Target, a DUF6488 family protein from Chitinimonas: MKLWKQTLIGTLFALSTLAAHAHGNHGDEEPISKDGATARGNKVIEMLVDSKKLQLSWKMTSAKEISSRDTPNGPVWVVSYQNPAESDTAKRTLYIFLDDVGNYLGANHTGTL

Starting antibody Fv: VH: EVQLQESGPSLVKPSQTLSLTCSVTGDSSKKSAWSWIRKFPGNKLEYMGYITKKGKGGYHPSLKSRISITRDTSKNQHYLQLSSVTTEDTATYYCANLHRGYWGEGTLVTVSA VL: DIVLTQSPATLSVTPGDSVSLSCRASQSVFNLLHWYQQKSHESPRLLIKYGSKLASGIPSRFSGSGSGTDFTLSINSVETEDFGMYFCQQGLLPPFTFGGGTKLEIK

In silico complex, binder last:
């Protein structure tokens, strides 16, 4: 078991416990900033490369566009990356989706969540 | 504690505009999003749309030509207007903060000639 | 629109039984799937957010699992106050649709 998986599990328990002690303030955590979302997106790139889900060349990319979509269930951050080293043009843009506090939700090449 | 209360007419004639108010108490958050949801006879829920305290929002595409959601932040109130109603708009209407899990009590609106 | 299909439509059980309710999305919603309970003459209540996170004040007999397209709400040892409607809702893309619901009723 990789260390970061256990750390994420422990972090989730701590966050859930803290939210319970905060008298139902589960949605009161402040959203991360645009810069925070960029930093989290970069971390996700590293994670996906390390787990062999992306080519190593993706580590050399930087965020191209950062936006948020306001949703009634909270904001969703979208951080895009572009990698000209990908031979498949449909896979040259990667969109990383984060929740309002920066937790990784998923990624795809279409930008449609 | 956050509380939501819907108010407005319980009977509306076809072709008229349905207008409802959601009054919110106990919410100090400046980043809340407030949704309108309706429940049809037969227990089907339909998401209608939302608005934030900053005035950003979105509507269900099938309602987009008939719906308006607005707010008055000084009164902590949010408003639903649905134009050109038919008997198929008969439903219980709720306002909600889906992110934090708060719902109003709901108000039944009947559209009848 | 993302269609959420809930099954079964009705589930008749005796208090003390353990049950599972299904919600299937027409496309991946990742973990942006939330569960609500609505008892007769009450407003909906948030049970589970993000597929598996128990909402504040919800008893631990409720749990959620799944990601992508297939999601399950589980109730371990149903209590008499649990009877009512259960809805899933996706928070990924507008319109942020609800499922058709599952009615949990006493056998």
């Amino acid at each position: 078991m990789k260390l970061w998986k256990q750390t994420l599990i422990g972090t989730l328990f701590a966050l859930s416990t803290l939210a319970a002690h905060a008298h139902g303030n589960h949605g009161d955590e402040e959203p991360i900033s645009k810069d925070g979302a960029t930093a989290r997106g970069n971390k996700v790139i590293e994670m996906l490369v390390d787990s062999k889900k992306l080519q190593l060349s993706w580590k050399m990319t930087s965020a191209k566009e950062i936006s948020s979509r306001d949703t009634p269930n909270g904001p969703v951050w979208v951080v895009s990356y572009q990698n000209p080293a990908e031979s498949d043009t449909a896979k040259r843009t990667l969109y990383i989706f984060l929740d309002d506090v920066g937790n990784y939700l998923g990624a795809n090449h279409t930008g449609t969540l | 504690e956050v509380q939501l209360q819907e108010s407005g007419p319980s009977l509306v004639k076809p072709s008229q505009t349905l207008s409802l108010t959601c009054s919110v108490t106990g919410d100090s958050s400046k980043k809340s999003a407030w949704s309108w949801i309706r429940k049809f006879p037969g227990n089907k829920l339909e998401y209608m749309g939302y608005i934030t305290k900053k005035g950003k929002g979105g509507y269900h595409p099938s309602l987009k030509s008939r719906i308006s959601i607005t707010r008055d932040t000084s009164k902590n109130q949010h408003y639903l207007q649905l134009s050109s109603v038919t008997t198929e708009d008969t439903a219980t209407y709720y306002c909600a903060n889906l992110h934090r899990g708060y719902w109003g009590e709901g108000t039944l609106v009947t559209v009848s000639a | 629109d993302i269609v959420l299909t809930q099954s079964p439509a009705t589930l008749s059980v005796t208090p003390g039984d353990s049950v599972s309710l299904s919600c299937r999305a027409s496309q991946s919603v990742f973990n942006l799937l939330h569960w609500y309970q609505q008892k007769s003459h009450e407003s909906p209540r948030l049970l589970i957010k993000y597929g598996s996170k128990l909402a504040s004040g919800i008893p631990s007999r409720f749990s959620g699992s799944g990601s992508g397209t297939d999601f399950t709400l589980s109730i371990n040892s149903v209590e008499t106050e649990d009877f009512g409607m259960y809805f899933c809702q996706q928070g990924l893309l507008p319109p942020f649709t609800f499922g058709g619901g599952t009615k949990l009723e006493i056998k």

The target site combines strand residues (Asp70, Pro75, Val76, Phe97 and Leu105 to Ala107) with loops that include Thr71 to Gly74, Asp99 to Val101 and the terminal Leu113. Binder residues are marked VH or VL and numbered sequentially along each chain; unmarked residues are the target's.

None of these binders has been made or tested, and all structures and binding effects are predictions. Each mutant is built on and compared with the reference, the best design so far. Initially that is the starting Fv, which cannot be placed reliably on the target.

## VL 31

Q: What does VL Asn31Gln do in CDR-L1?

A: Predicted binding is about the same. The substitution lengthens an amide side chain, but neither version docks convincingly, so there are no contacts to compare. It is not kept.

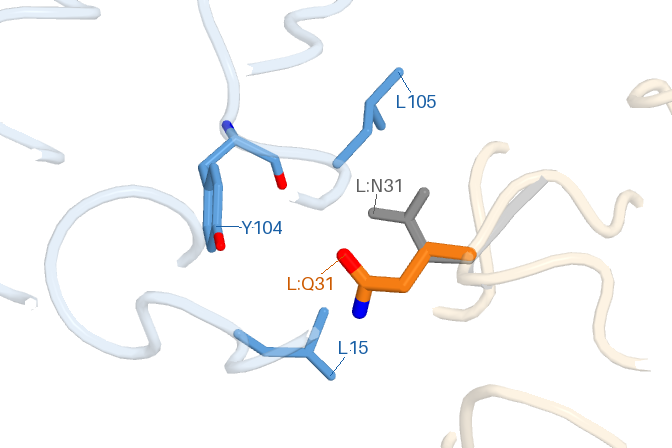
VL Asn31Gln near Leu15, Tyr104 and Leu105, with the old binder overlaid on the new pose, the old side chain gray, the new one orange and target residues blue. Each close-up shows one of several predicted models, with close polar atoms joined by dashes; the text goes by what most predictions agree on, which may be fewer bonds.

## VH 53 and VL 96

Q: How does VH Lys53Arg + VL Phe96Tyr fare?

A: The mutant is predicted to bind better and becomes the reference. A pose emerges in which VL Tyr96, in CDR-L3, rests against Pro72, a common pairing of aromatic and proline rings. VH Arg53, in CDR-H2, makes no consistent contact. That hints at the tyrosine, but neither substitution is tried alone.

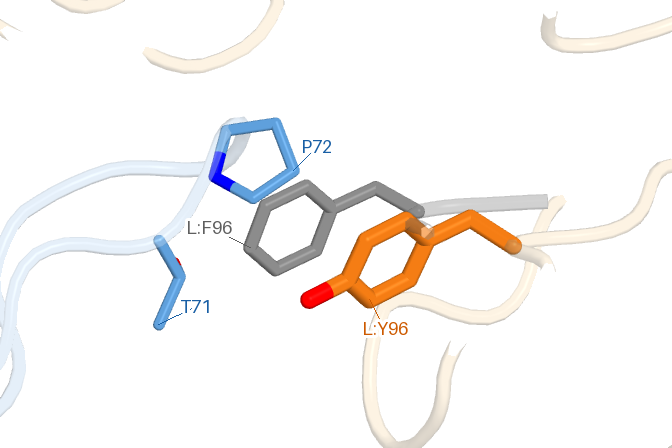
VL Phe96Tyr with Thr71 and Pro72.

## VL 53

Q: What follows from VL Lys53Arg in CDR-L2?

A: It is predicted to bind better and is carried forward. The lysine only grazes Ala22, Gly24, Asn25 and Asn103, whereas the arginine lies against Asn25 and forms salt bridges with Asp99 and Asp100. The charge is unchanged, so the broad guanidinium group probably engages this acidic loop more readily. The pose shifts, and VH Thr52 leaves Asp70.

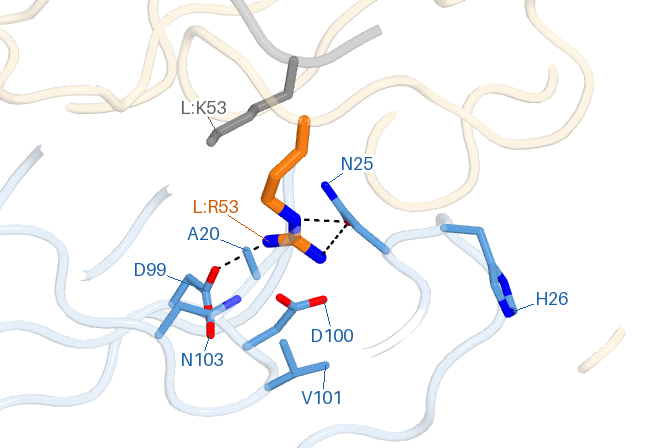
VL Lys53Arg with Asn25, Asp99, Asp100, Val101 and Asn103.

## VH 98

Q: What is the effect of VH Leu98Phe in CDR-H3?

A: This mutant is predicted to bind worse and is dropped. The ring keeps leucine's contact with Pro72 and adds Asn73, while VL Phe30 settles against Leu105. However, VH His99 loses its hydrogen bond to Asp100. The extra bulk may disturb CDR-H3 despite the added contact.

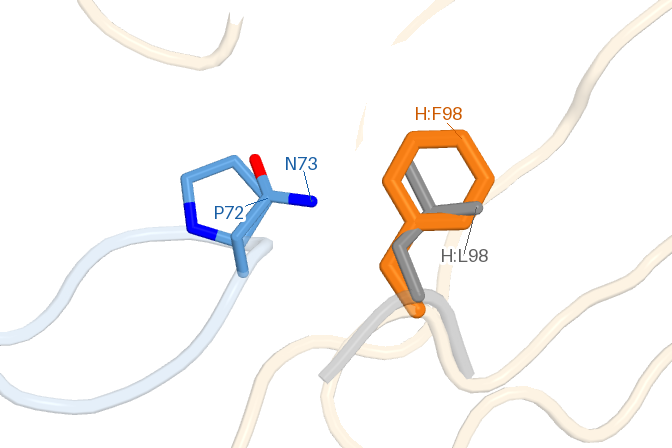
VH Leu98Phe with Pro72 and Asn73, the old binder overlaid on the new pose.

## VH 35 and VL 53

Q: What happens with VH Ser35Trp + VL Arg53Met?

A: Predicted binding is far worse, and the reference stands. No reliable pose remains. VH Ser35, in CDR-H1, only brushes Pro72 and may leave no room for tryptophan, while methionine cannot replace the salt bridges from VL Arg53 to Asp99 and Asp100. Either substitution could be responsible.

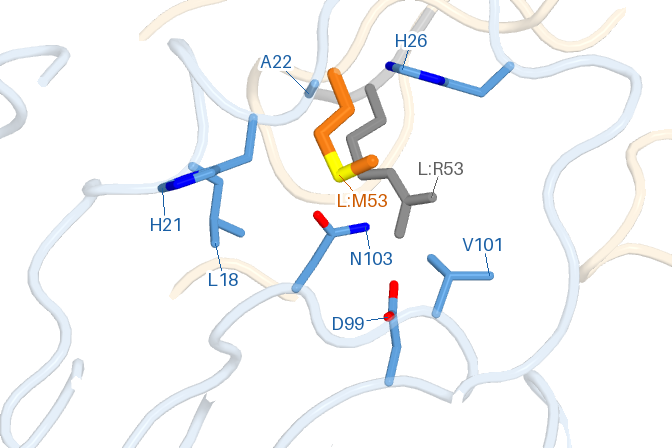
VL Arg53Met with His26, Asp99, Val101 and Asn103.

## VH 33

Q: How does VH Ala33Leu in CDR-H1 compare?

A: The mutant is predicted to bind better, making it the new reference. Alanine hardly reaches Thr71 and Pro72, but leucine sits against both and extends to Asp70. The longer side chain seems to fill spare room beside this loop.

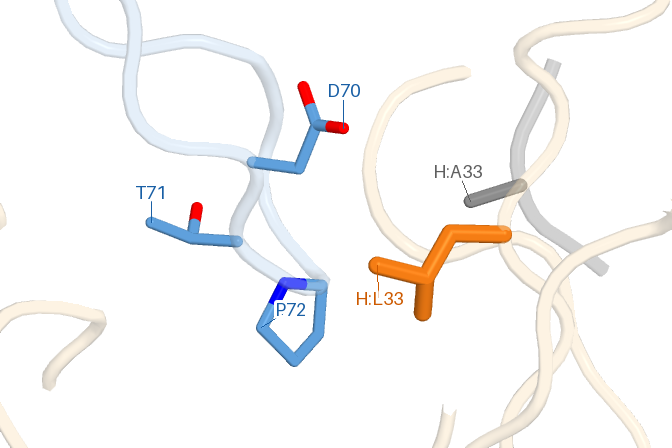
VH Ala33Leu with Asp70, Thr71 and Pro72.

## VL 30

Q: What comes of VL Phe30Leu in CDR-L1?

A: Predicted binding hardly changes, so it is not adopted. Phenylalanine skims Leu105, and leucine is similarly loose against Leu105 and Leu113. Elsewhere, VL Arg53 gains Val101 while VH Leu33 loses Asp70. Neither side chain appears to contribute much in this pose.

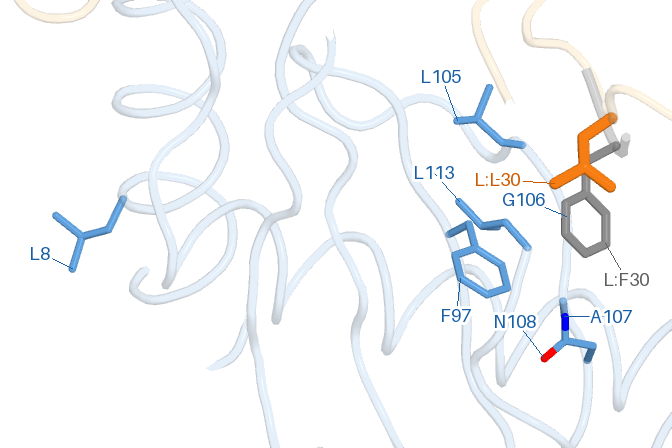
VL Phe30Leu with Phe97, Leu105, Gly106 and Leu113.

## VH 35 and VL 91

Q: What does VH Ser35Ala + VL Gly91Ala do?

A: The pair is predicted to bind far worse and is discarded. In the reference, VH Ser35 lightly touches Pro72, and VL Gly91, in CDR-L3, grazes Thr71 and Asn73; the mutant has no dependable pose. Such faint contacts do not explain the drop. The serine hydroxyl may matter structurally, or the glycine may provide needed space or flexibility.

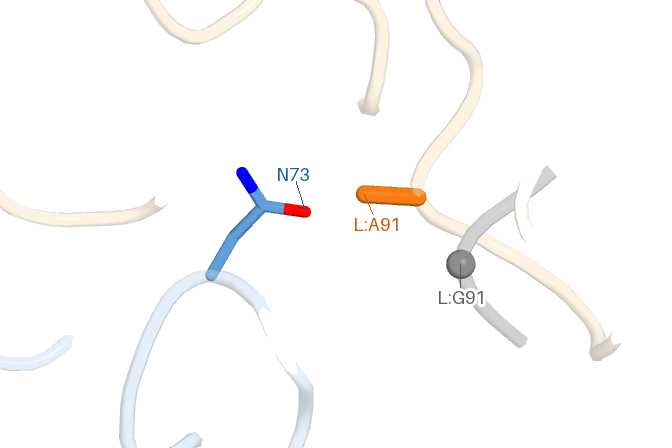
VL Gly91Ala with Asn73.

## VH 99 and VL 91

Q: What is the result of VH His99Ser + VL Gly91Leu?

A: Binding is predicted to be far worse, so the reference stays. Again the model finds no convincing placement. VH His99, in CDR-H3, normally shares a backbone hydrogen bond with Pro72, lies along Asn73 and Gly74, and hydrogen bonds to Asp100. Serine could keep the backbone bond but covers less surface, and leucine at VL 91 may crowd Thr71 and Asn73. Their effects cannot be separated.

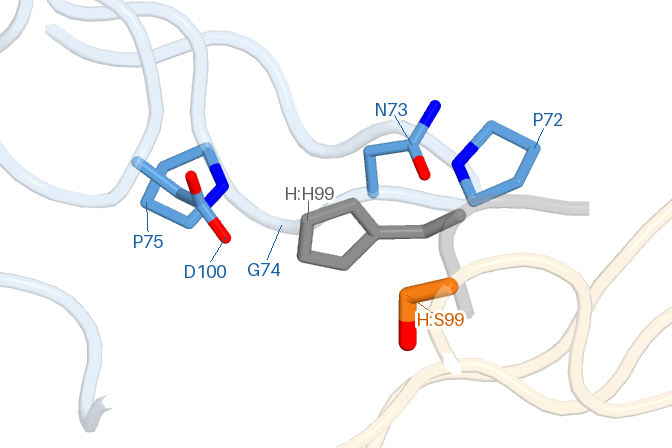
VH His99Ser with Pro72, Asn73, Gly74, Pro75 and Asp100.

## VH 98

Q: How does VH Leu98Thr fare?

A: It is predicted to bind far worse and is set aside. Leucine presses on Pro72, whereas the shorter, more polar threonine leaves the Fv without a trustworthy pose. Together with the phenylalanine result, this suggests a need for a nonpolar side chain of about leucine's size and shape.

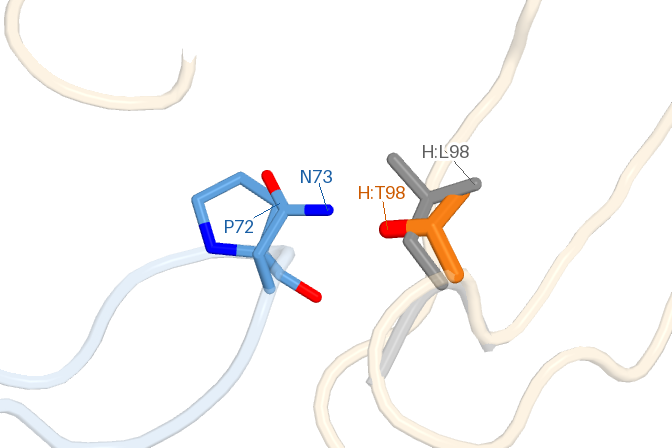
VH Leu98Thr with Pro72 and Asn73, the mutant overlaid on the reference pose.

## VL 90 and VL 92

Q: What happens with VL Gln90Tyr + VL Leu92Phe in CDR-L3?

A: The prediction is for far worse binding, and neither is kept. The Fv takes a different pose. VL 90 trades a faint contact with Asn73 for one with Gln6. VL 92 leaves Leu113 for Asn73, Val76 and Leu105, with a backbone hydrogen bond to Asn73. The added rings may reshape CDR-L3, and new contacts in a different pose need not mean a better fit.

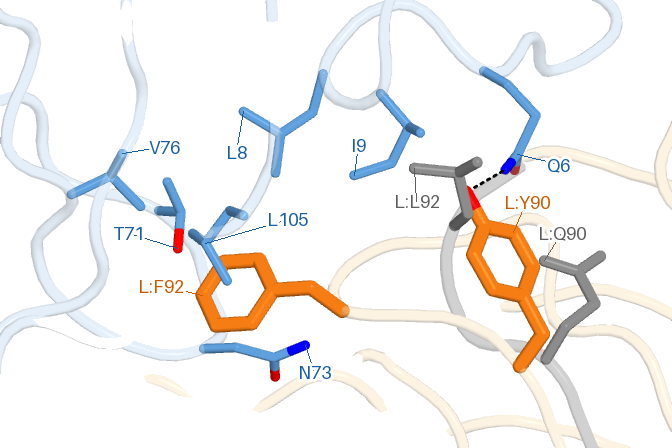
VL Gln90Tyr + VL Leu92Phe with Gln6, Asn73, Val76 and Leu105, the old binder overlaid on the new pose.

## VL 96

Q: What is the effect of VL Tyr96Arg?

A: The mutant is predicted to bind far worse and goes no further. The tyrosine ring against Pro72 is gone, and so is any reliable pose. A flexible, charged side chain probably suits this proline poorly, though a ring alone is not enough, since the starting Fv has phenylalanine here.

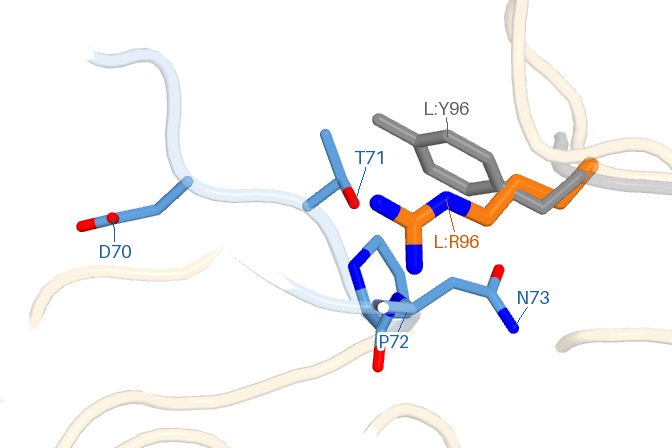
VL Tyr96Arg with Asp70 to Asn73, the mutant overlaid on the reference pose.

## VL 30 and VL 32

Q: How does VL Phe30Leu + VL Leu32Phe in CDR-L1 compare?

A: This mutant is predicted to bind far better and becomes the reference. VL Leu32 contacts only Leu105, but phenylalanine nestles among Val76, Phe97, Leu105 and Leu113. VL 30 moves from grazing Leu105 to lying against Phe97 and Gly106.

As the pose shifts, VL Asn31 hydrogen bonds to the Tyr104 backbone and pairs backbone to backbone with Leu105, and VH Leu98 gains Asn73. The bond from VH His99 to Asp100 is lost, as is VL Leu92's close contact with Leu113. Since VL Phe30Leu alone is neutral, the gain probably comes from VL Phe32 filling the hydrophobic patch, perhaps helped by the smaller neighbour.

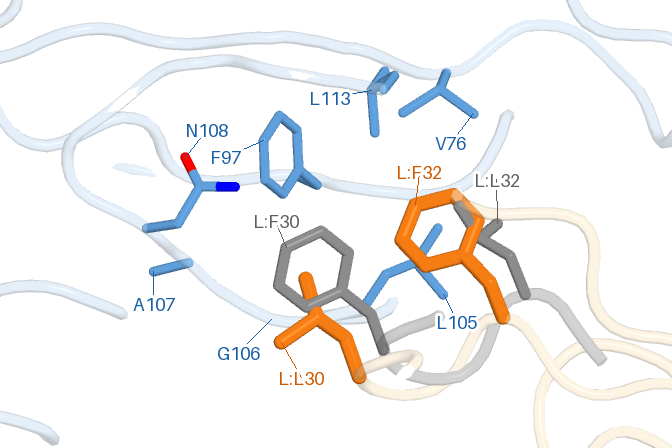
VL Phe30Leu + VL Leu32Phe with Val76, Phe97, Leu105, Gly106 and Leu113.

## VH 33 and VL 30

Q: What follows from VH Leu33Gln + VL Leu30Met?

A: Predicted binding stays about level, and the reference is retained. VH Gln33 keeps the contacts with Asp70, Thr71 and Pro72 and adds a hydrogen bond to the Thr71 backbone. VL Met30 keeps Phe97 and Gly106 and reaches Ala107. In a shifted pose, VL Ser56 hydrogen bonds to Asp28, and VL Leu92 replaces VL Leu93 against Leu113. Both positions seem to accept other medium-sized side chains, although opposing effects could cancel.

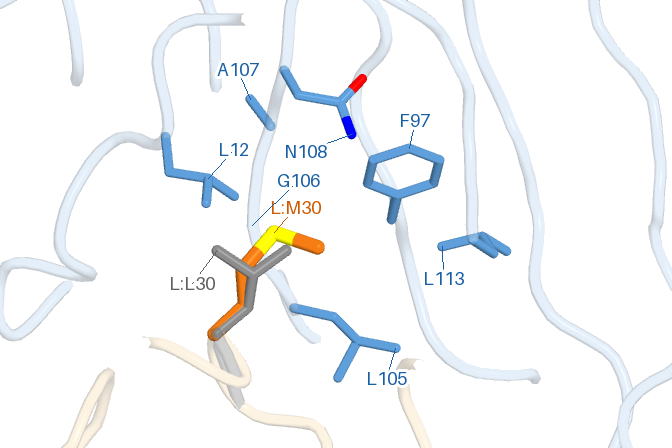
VL Leu30Met with Phe97, Gly106 and Ala107, the old binder overlaid on the new pose.

## VL 92 and VL 93

Q: What does VL Leu92Phe + VL Leu93Gln do?

A: The mutant is predicted to bind about as well as the reference and is not taken up. The pose shifts, VL Phe92 meets Leu113 more closely than leucine does, and VL Gln93 preserves its predecessor's contact with Leu113. This edge appears tolerant, which casts suspicion on VL Gln90Tyr in the earlier pair, although the reference has since changed.

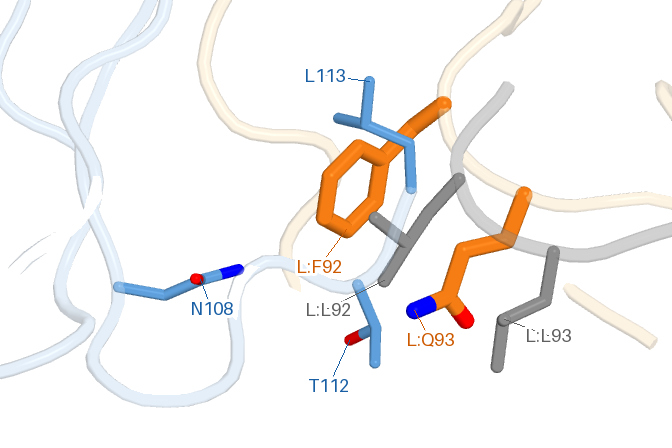
VL Leu92Phe + VL Leu93Gln with Asn108, Thr112 and Leu113.

## What the target wants

The best design carries VH Ala33Leu + VH Lys53Arg + VL Phe30Leu + VL Leu32Phe + VL Lys53Arg + VL Phe96Tyr. It is predicted to bind far better than the start, with a confidently modelled interface.

Final Fv: VH: EVQLQESGPSLVKPSQTLSLTCSVTGDSSKKSLWSWIRKFPGNKLEYMGYITRKGKGGYHPSLKSRISITRDTSKNQHYLQLSSVTTEDTATYYCANLHRGYWGEGTLVTVSA VL: DIVLTQSPATLSVTPGDSVSLSCRASQSVLNFLHWYQQKSHESPRLLIKYGSRLASGIPSRFSGSGSGTDFTLSINSVETEDFGMYFCQQGLLPPYTFGGGTKLEIK

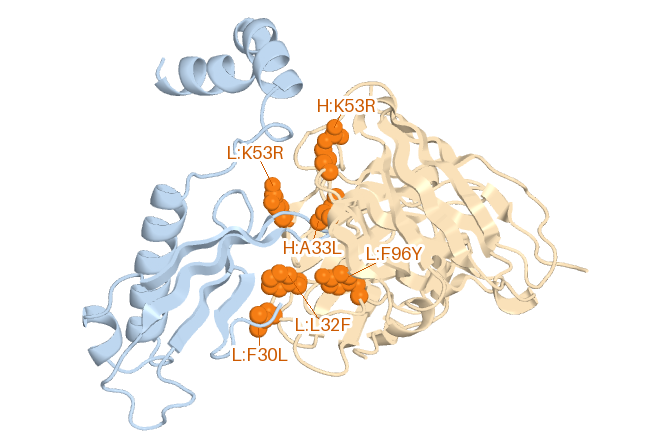
The final complex, with the target pale blue, the binder pale orange and side chains that differ from the start as orange spheres.

The predictions favor enclosing Pro72 with aromatic and medium-sized side chains: VL Tyr96, VH Tyr47, VH Tyr50, VH Leu98 and VH Leu33, where glutamine also appears acceptable. VH His99 bonds to the Pro72 backbone and follows the loop to Pro75, while VL Gln89 and VL Tyr50 supply hydrogen bonds to Asn73.

On the hydrophobic patch of Val76, Phe97, Leu105 and Leu113, they favor phenylalanine at VL 32 beside leucine or methionine at VL 30, with VL Asn31 bonding to the target backbone. The acidic Asp99 and Asp100 are best met by arginine at VL 53. VL 92 and VL 93 seem more forgiving.

The predictions argue against phenylalanine or threonine at VH 98 and arginine at VL 96. They also suggest leaving VH Ser35, VH His99, VL Gln90 and VL Gly91 alone, although the evidence for these comes only from paired substitutions.